# Tuning a nanobody against a BLUF blue-light sensor

Our target is a BLUF blue-light sensor from Polynucleobacter. The site we are looking at is mostly helical, with a short stretch of strand and some neighboring loops.

Here is the target: MPRPKDLVELSYQSEAVSDMSFLGLMRLLESARAFNQTNGISGILLYDNQQFGQIIEGERASVMKAWKRIQEDKRHHRIELLEIREISERSYPDWLLRFYGGETLTRDYPALAEMVGGMDKHSLALMNKMRTSQT

And here is our starting nanobody, 119 residues long: ELQLVESGGGLVQAGGSLTVSCAASGDTSNILFMGWSRQAPGKERELVAEIFSNGIIKYADTVKGRFTISRDNAKNTLYLQMNSLKPEDTAMYYCAAVRIVNRHLTYHWGQGTQVTVSG

Predicted structure:
Amino acid sequence: MPRPKDLVELSYQSEAVSDMSFLGLMRLLESARAFNQTNGISGILLYDNQQFGQIIEGERASVMKAWKRIQEDKRHHRIELLEIREISERSYPDWLLRFYGGETLTRDYPALAEMVGGMDKHSLALMNKMRTSQT
Amino acid sequence: ELQLVESGGGLVQAGGSLTVSCAASGDTSNILFMGWSRQAPGKERELVAEIFSNGIIKYADTVKGRFTISRDNAKNTLYLQMNSLKPEDTAMYYCAAVRIVNRHLTYHWGQGTQVTVSG
């Protein structure tokens, strides 16, 4: 079965307006997961030291709808689109939105690292960009 | 399924103290995090305090030094001791918990308990 030519991946990074509490992050995740379920989106959200990184994947129209919603979210600013690319298969097919906390969060609570498992190649690349974007 | 029930809210005079509780029941395994948030009428819900299963505690700046979060692991009960209460602490106080099941985070919250501080 051929995959739709319109399956895309979008990645971005941004700065949280203020440092996110764990509760605030969990509420954000729940809201994003509800949107993703309705729109056939999968992906991963990274957070460390007031920096967000996200990779989302799905049908192009749905991903672009999500991207507009992301740009309008007042919890972050300095939003930088990193890449939109066509993909043949999803990297996070079983995840409405997977979560990785960065080293600051996982240092305070190591079980978060075990909870999300090891970082995949895409997530590691994004986490590295987030770190180098800080001034 | 995990259930959270808050209690202990009420009316208290400014400068007074009050303790609210959150009893966790049902499937209480693998609770990673518990915490308190609050929502005053016409305002957005805000963090009050959070405690991770390893004992790490964080407070909102607005309550630091006045509020103390604690957890009785044997009873799966979370407490918030509130001292030096101010009228601006008036809010519905919500308990929340996060569990990890099969590497998936699940978020749970209660119905809340009202705290009213009169001047």

Numbering runs sequentially along each chain, with no antibody scheme. The structures and binding effects are computed rather than measured, and may be mistaken. We build each variant on the best design so far, which we call the baseline.

## L32->E, N54->R and H104->V

We begin with one mutation in each binding loop: CDR1, CDR2 and CDR3. The starting nanobody has no reliable placement on the target, so we cannot say what the old residues touch.

From what the model says, this trio likely has little effect on binding. E32 rests against target A111, while R54 and V104 find no lasting partner. We keep the starting design.

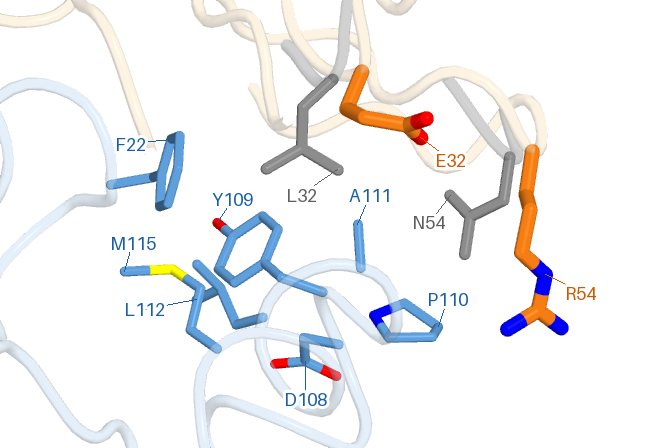
L32->E and N54->R, with old side chains in gray, new ones in orange, and target residues including F22, D108 and A111 in blue. The close-ups each come from a single predicted structure, whose polar contacts are dashed; the description keeps to bonds found in a majority of the models.

## H104->D

Now we change only H104 in CDR3, whose contacts are still unknown, to aspartate.

This variant is predicted to associate far more readily than the baseline. D104 forms a salt bridge with target R33 and lies against target W95. Pairing opposite charges plausibly anchors the loop, which the earlier valine could not do in the same way. This becomes our baseline.

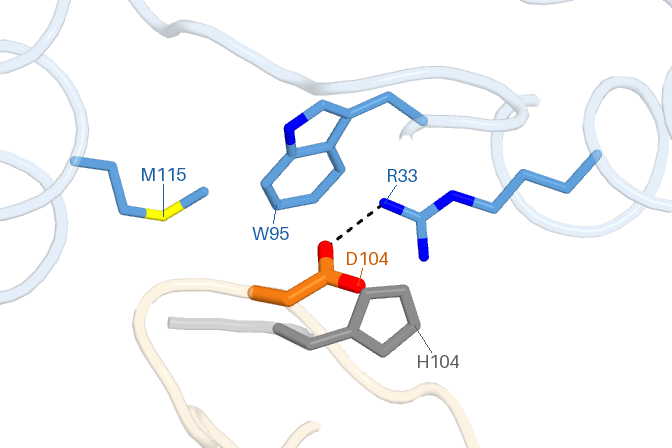
H104->D with target R33, W95 and M115.

## F52->R

In CDR2, F52 sits against two target aromatics, F22 and Y109. Suppose we make it arginine.

The variant is modelled as a weaker binder than the baseline. R52 keeps touching target Y109, hydrogen-bonds to it and pairs with target D108, but binder K58 loses its own bridge to D108. We probably just trade salt bridges while putting a charge in a greasy spot. F52 stays.

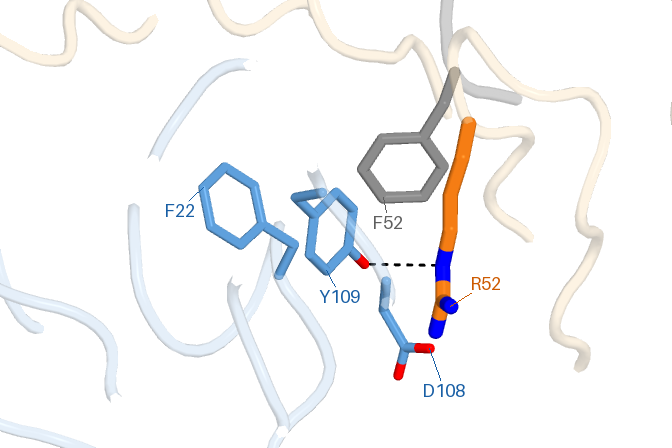
F52->R with target F22, D108 and Y109.

## F33->R

Next we try arginine in CDR1, where binder F33 contacts target F22 and L23.

Predicted affinity drops sharply, and the model can no longer place the nanobody with confidence. Those hydrophobic target residues presumably offer a charge nothing in return for the water it sheds. We set this aside.

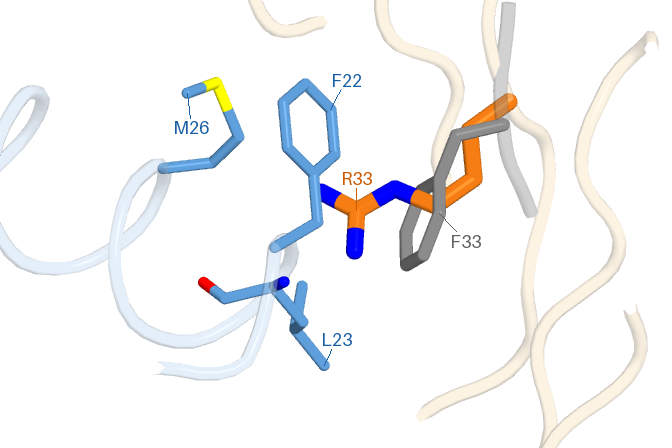
Binder F33->R with target F22, L23 and M26.

## E50->D and Y107->H

Binder E50 hydrogen-bonds to the backbone of target L23, and binder Y107 lies across target L23, M26, R27 and E30. Both get smaller relatives.

The model suggests that this pair greatly diminishes binding, and no dependable pose remains. Aspartate may fall short of the backbone, and histidine may cover less of the helix, but we cannot separate the two effects. The baseline holds.

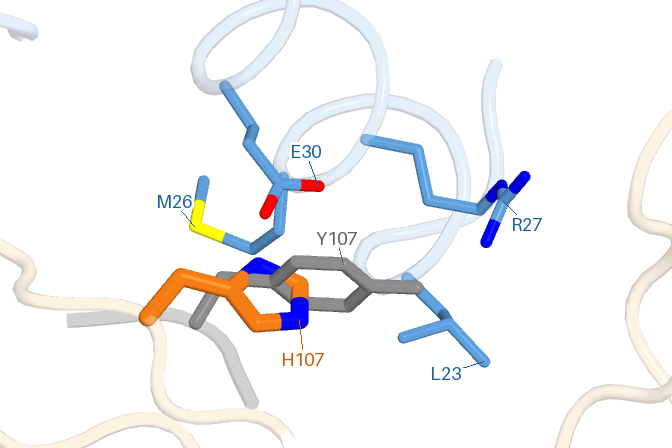
Y107->H with target L23, M26, R27 and E30.

## N54->Y, A96->Y and V98->M

Here three binder side chains grow. N54 grazes target D108 and P110, A96 just reaches target L23, and V98 presses on target F22 and M26.

We expect this variant to associate far less readily. Its placement is uncertain, so crowding around the target helix is only a guess. We carry none of these forward.

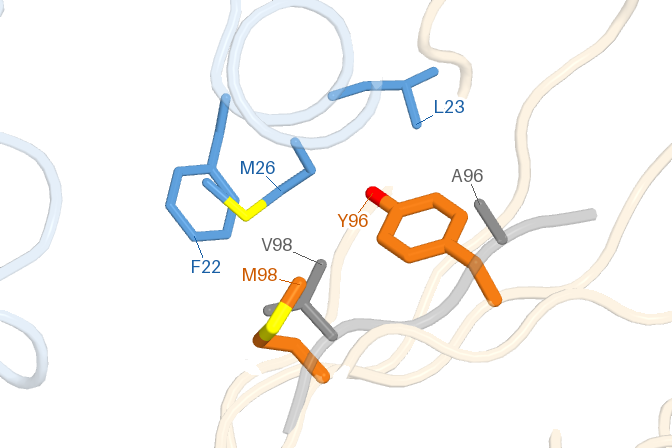
V98->M and A96->Y with target F22, L23 and M26.

## R103->K and L105->Y

In CDR3, R103 brushes target W95 and M115. L105 nestles among target M26, F99, L112 and M115, and its backbone hydrogen-bonds to target R33.

With lysine and tyrosine in their places, computed binding is about the same. Y105 keeps those contacts and adds target F22, while K103 makes only glancing contact. The hydrophobic patch seems to have room for a ring. Our baseline is unchanged.

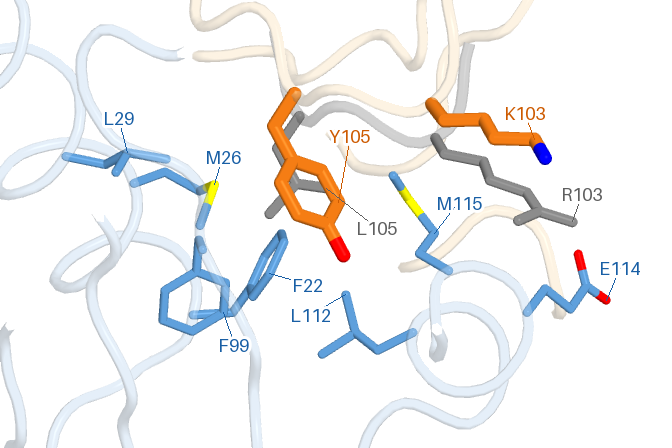
L105->Y and R103->K with target residues including F22, M26, F99 and M115.

## F33->Y, K58->L and Y107->K

Binder F33 touches target F22 and L23. Binder K58 pairs with target D108 and hydrogen-bonds to Y109, and binder Y107 covers the target helix from L23 to E30.

When we change all three, predicted affinity falls steeply, with no trustworthy pose. A hydroxyl near hydrophobic residues, a lost salt bridge or a lysine beside target R27 could each be responsible. We return to the baseline.

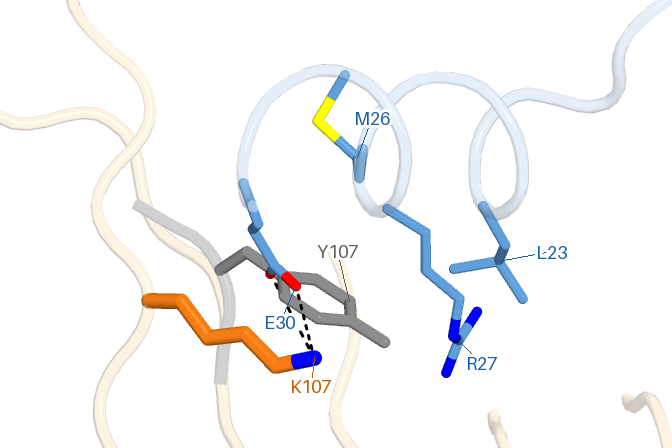
Y107->K with target L23, M26, R27 and E30.

## F33->V and I56->R

This time binder F33, on target F22 and L23, becomes valine. I56 in CDR2, which only skims target D108, becomes arginine.

According to the model, the pair likely enhances binding. V33 keeps target F22, and R56 forms a salt bridge with target D108 as binder K58 loses its own. Binder E50 and A96 settle onto target L23, while binder Y107 leaves it. The gain could come from the new charge pair, a closer fit, or both. We keep both mutations.

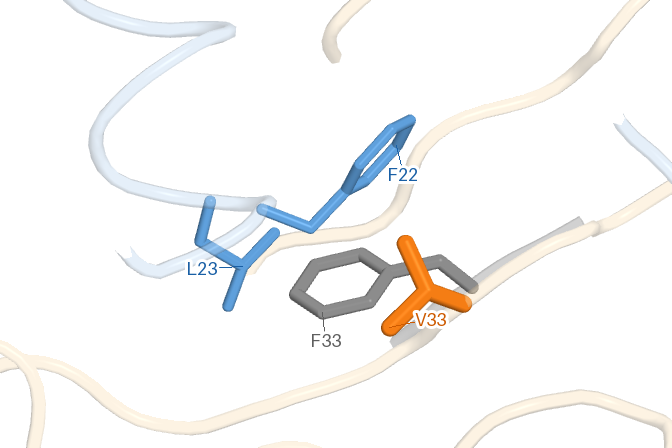
F33->V with target F22 and L23.

## V98->T, I100->T and L105->I

Back in CDR3, V98 contacts target F22 and M26, I100 grazes target A111, and L105 fills its hydrophobic patch.

The variant is predicted to associate about as readily as the baseline. T98 keeps both partners, and T100 brushes target M115. I105 retains only target M26 and F99 and loses the backbone hydrogen bond. The contacts don't explain why that costs so little. We leave the baseline alone.

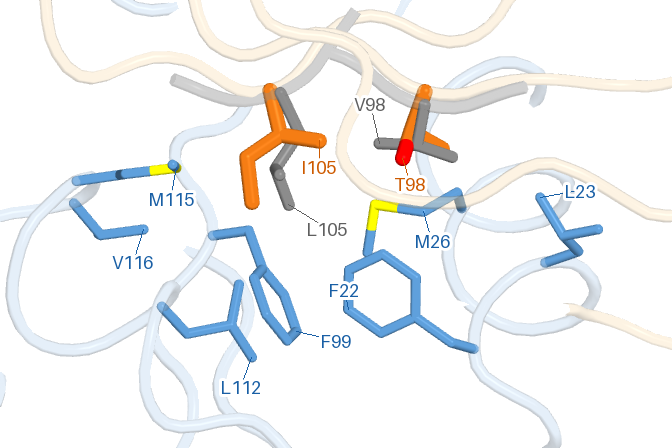
L105->I and V98->T with target residues including F22, M26, F99 and L112.

## A96->Y

Binder A96 now sits directly against target L23, and we try tyrosine there by itself.

The model makes this a weaker binder. Y96 still touches L23, but the surroundings shift: some contacts appear, while binder R45, E50 and R56 lose packing on target R27, L23 and D108, respectively. The ring probably disturbs a close fit, so we keep alanine.

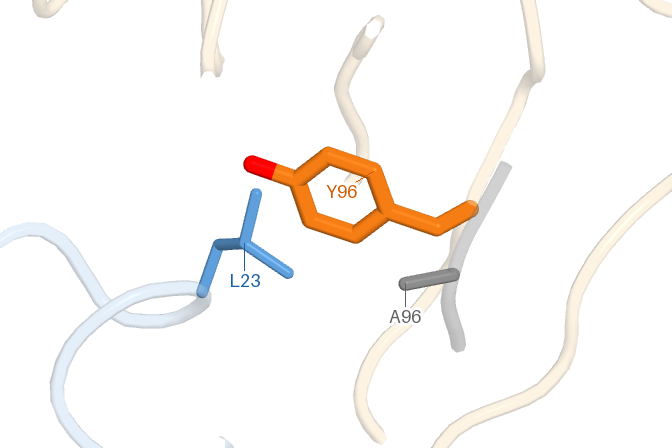
A96->Y with target L23.

## F52->M and L105->D

Binder F52 touches target F22 and Y109, while binder L105 touches target F22, M26, F99, L112 and M115.

With methionine and aspartate there, predicted affinity goes far down. M52 keeps only Y109. D105 gives up much of the patch and pairs with target R33, while binder D104 loses both R33 and target W95. A charge on that hydrophobic surface is a likely culprit, though M52 may contribute. Neither stays.

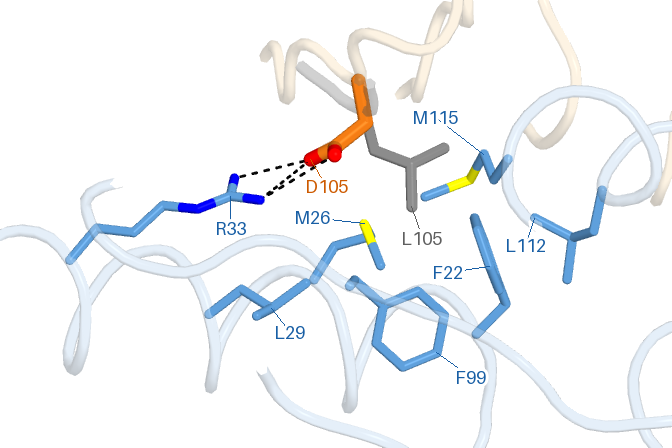
L105->D with target residues including M26, R33, F99 and M115.

## R103->K

In this baseline, binder R103 lies near another positive charge, target R98. We try lysine alone.

From what the model says, binding is likely about unchanged. K103 makes a backbone hydrogen bond with target R98, and binder R56 gains a hydrogen bond to target Y109. Lysine keeps the charge, which may be why little changes. R103 remains.

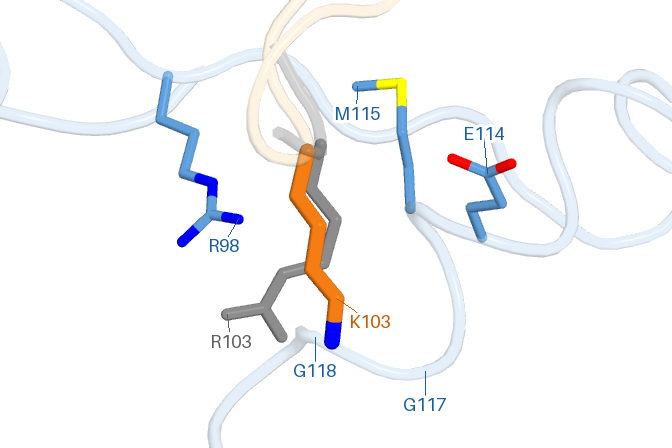
R103->K with target residues including R98, E114 and M115.

## L32->W, R56->D and Y107->F

Binder L32 rests on target F22 and L112, R56 pairs with target D108, and Y107 lies on target M26, R27 and E30.

This variant is expected to associate less readily. W32 adds target Y109 and F107 keeps the same partners, but D56 has no stable contact. Reversing the charge beside D108 is a plausible cause, though it isn't tested alone. We stay with the baseline.

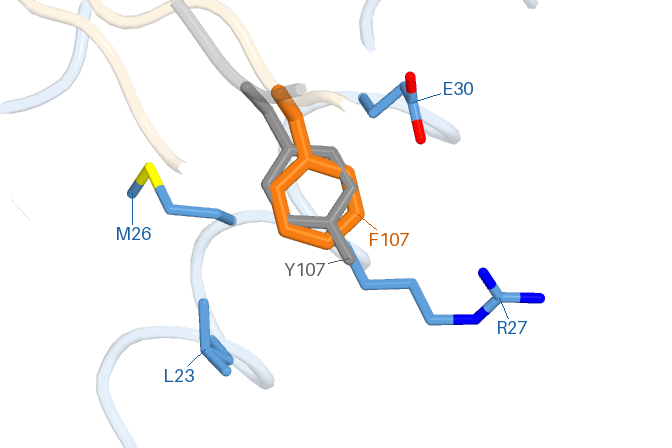
Y107->F with target L23, M26, R27 and E30.

## L32->F and G35->A

Now we enlarge two CDR1 residues: L32, on target F22 and L112, and G35, which scarcely reaches target L23.

The result is a weaker predicted binder. F32 adds target Y109 and A111, and A35 meets L23 as binder E50 loses its packing there. Extra bulk may spoil the fit even while adding contacts. We take neither mutation.

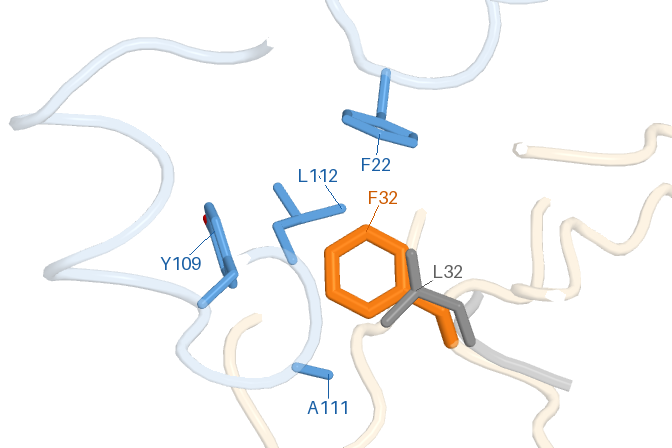
L32->F with target F22, Y109, A111 and L112.

## F52->V, L105->Y and T106->I

Binder F52 contacts target F22 and Y109, L105 occupies the patch around target F99, and T106 has no consistent partner.

With all three changed, predicted affinity goes up. V52 keeps only Y109, Y105 preserves leucine's contacts, and I106 still has no partner. Binder E50 gains packing and a hydrogen bond with target Y109, perhaps because valine leaves room, while a few contacts elsewhere lapse. We cannot credit any one mutation, and we keep all three.

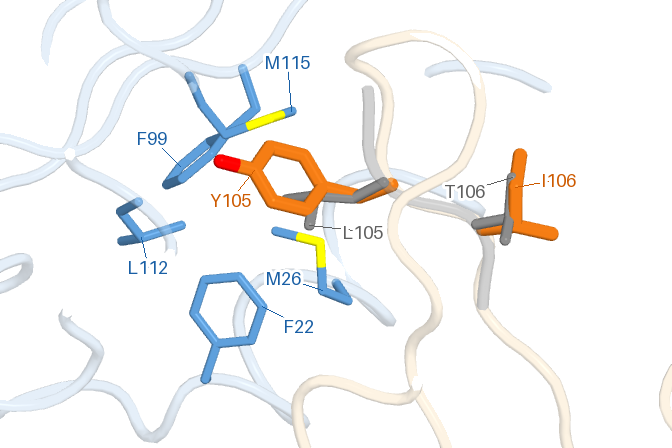
L105->Y and T106->I with target F22, M26, F99, L112 and M115.

## What this target wants from a binder

That last variant is our best overall, predicted to bind far better than the start. It carries F33->V, F52->V, I56->R, H104->D, L105->Y and T106->I.

Here is its sequence: ELQLVESGGGLVQAGGSLTVSCAASGDTSNILVMGWSRQAPGKERELVAEIVSNGRIKYADTVKGRFTISRDNAKNTLYLQMNSLKPEDTAMYYCAAVRIVNRDYIYHWGQGTQVTVSG

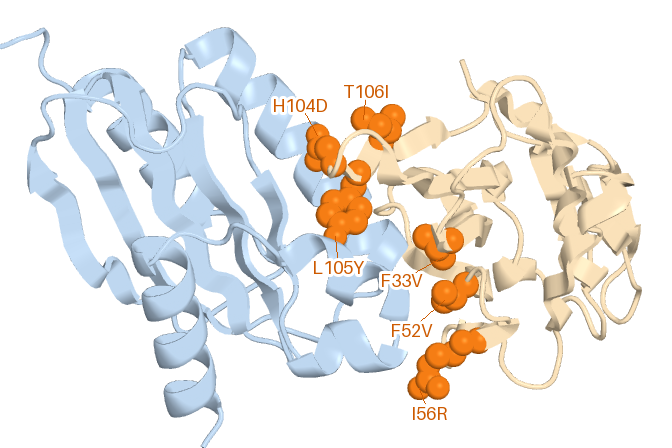
The final complex, with the target pale blue, the binder pale orange, and side chains that differ from the start as orange spheres.

So what do the predictions favor? They favor a hydrophobic center flanked by matched charges. The clearest evidence is for aspartate at binder position 104, facing target R33. Arginine at binder 56 appears to suit target D108, though it never changes alone.

Between those charges, binder position 105 takes leucine, isoleucine or tyrosine against target M26 and F99. Compact, uncharged side chains at binder 33, 52, 96 and 98 suit the surface formed by target F22, L23, M26 and Y109. The favored designs also keep binder E50 for its hydrogen bonds and binder Y107 along the target helix.

The predictions discourage charges at binder 33, 52 and 105, even where a salt bridge forms, and a bulky ring at 96. Less certainly, they discourage an acid at binder 56 and extra bulk at 32 and 35 together.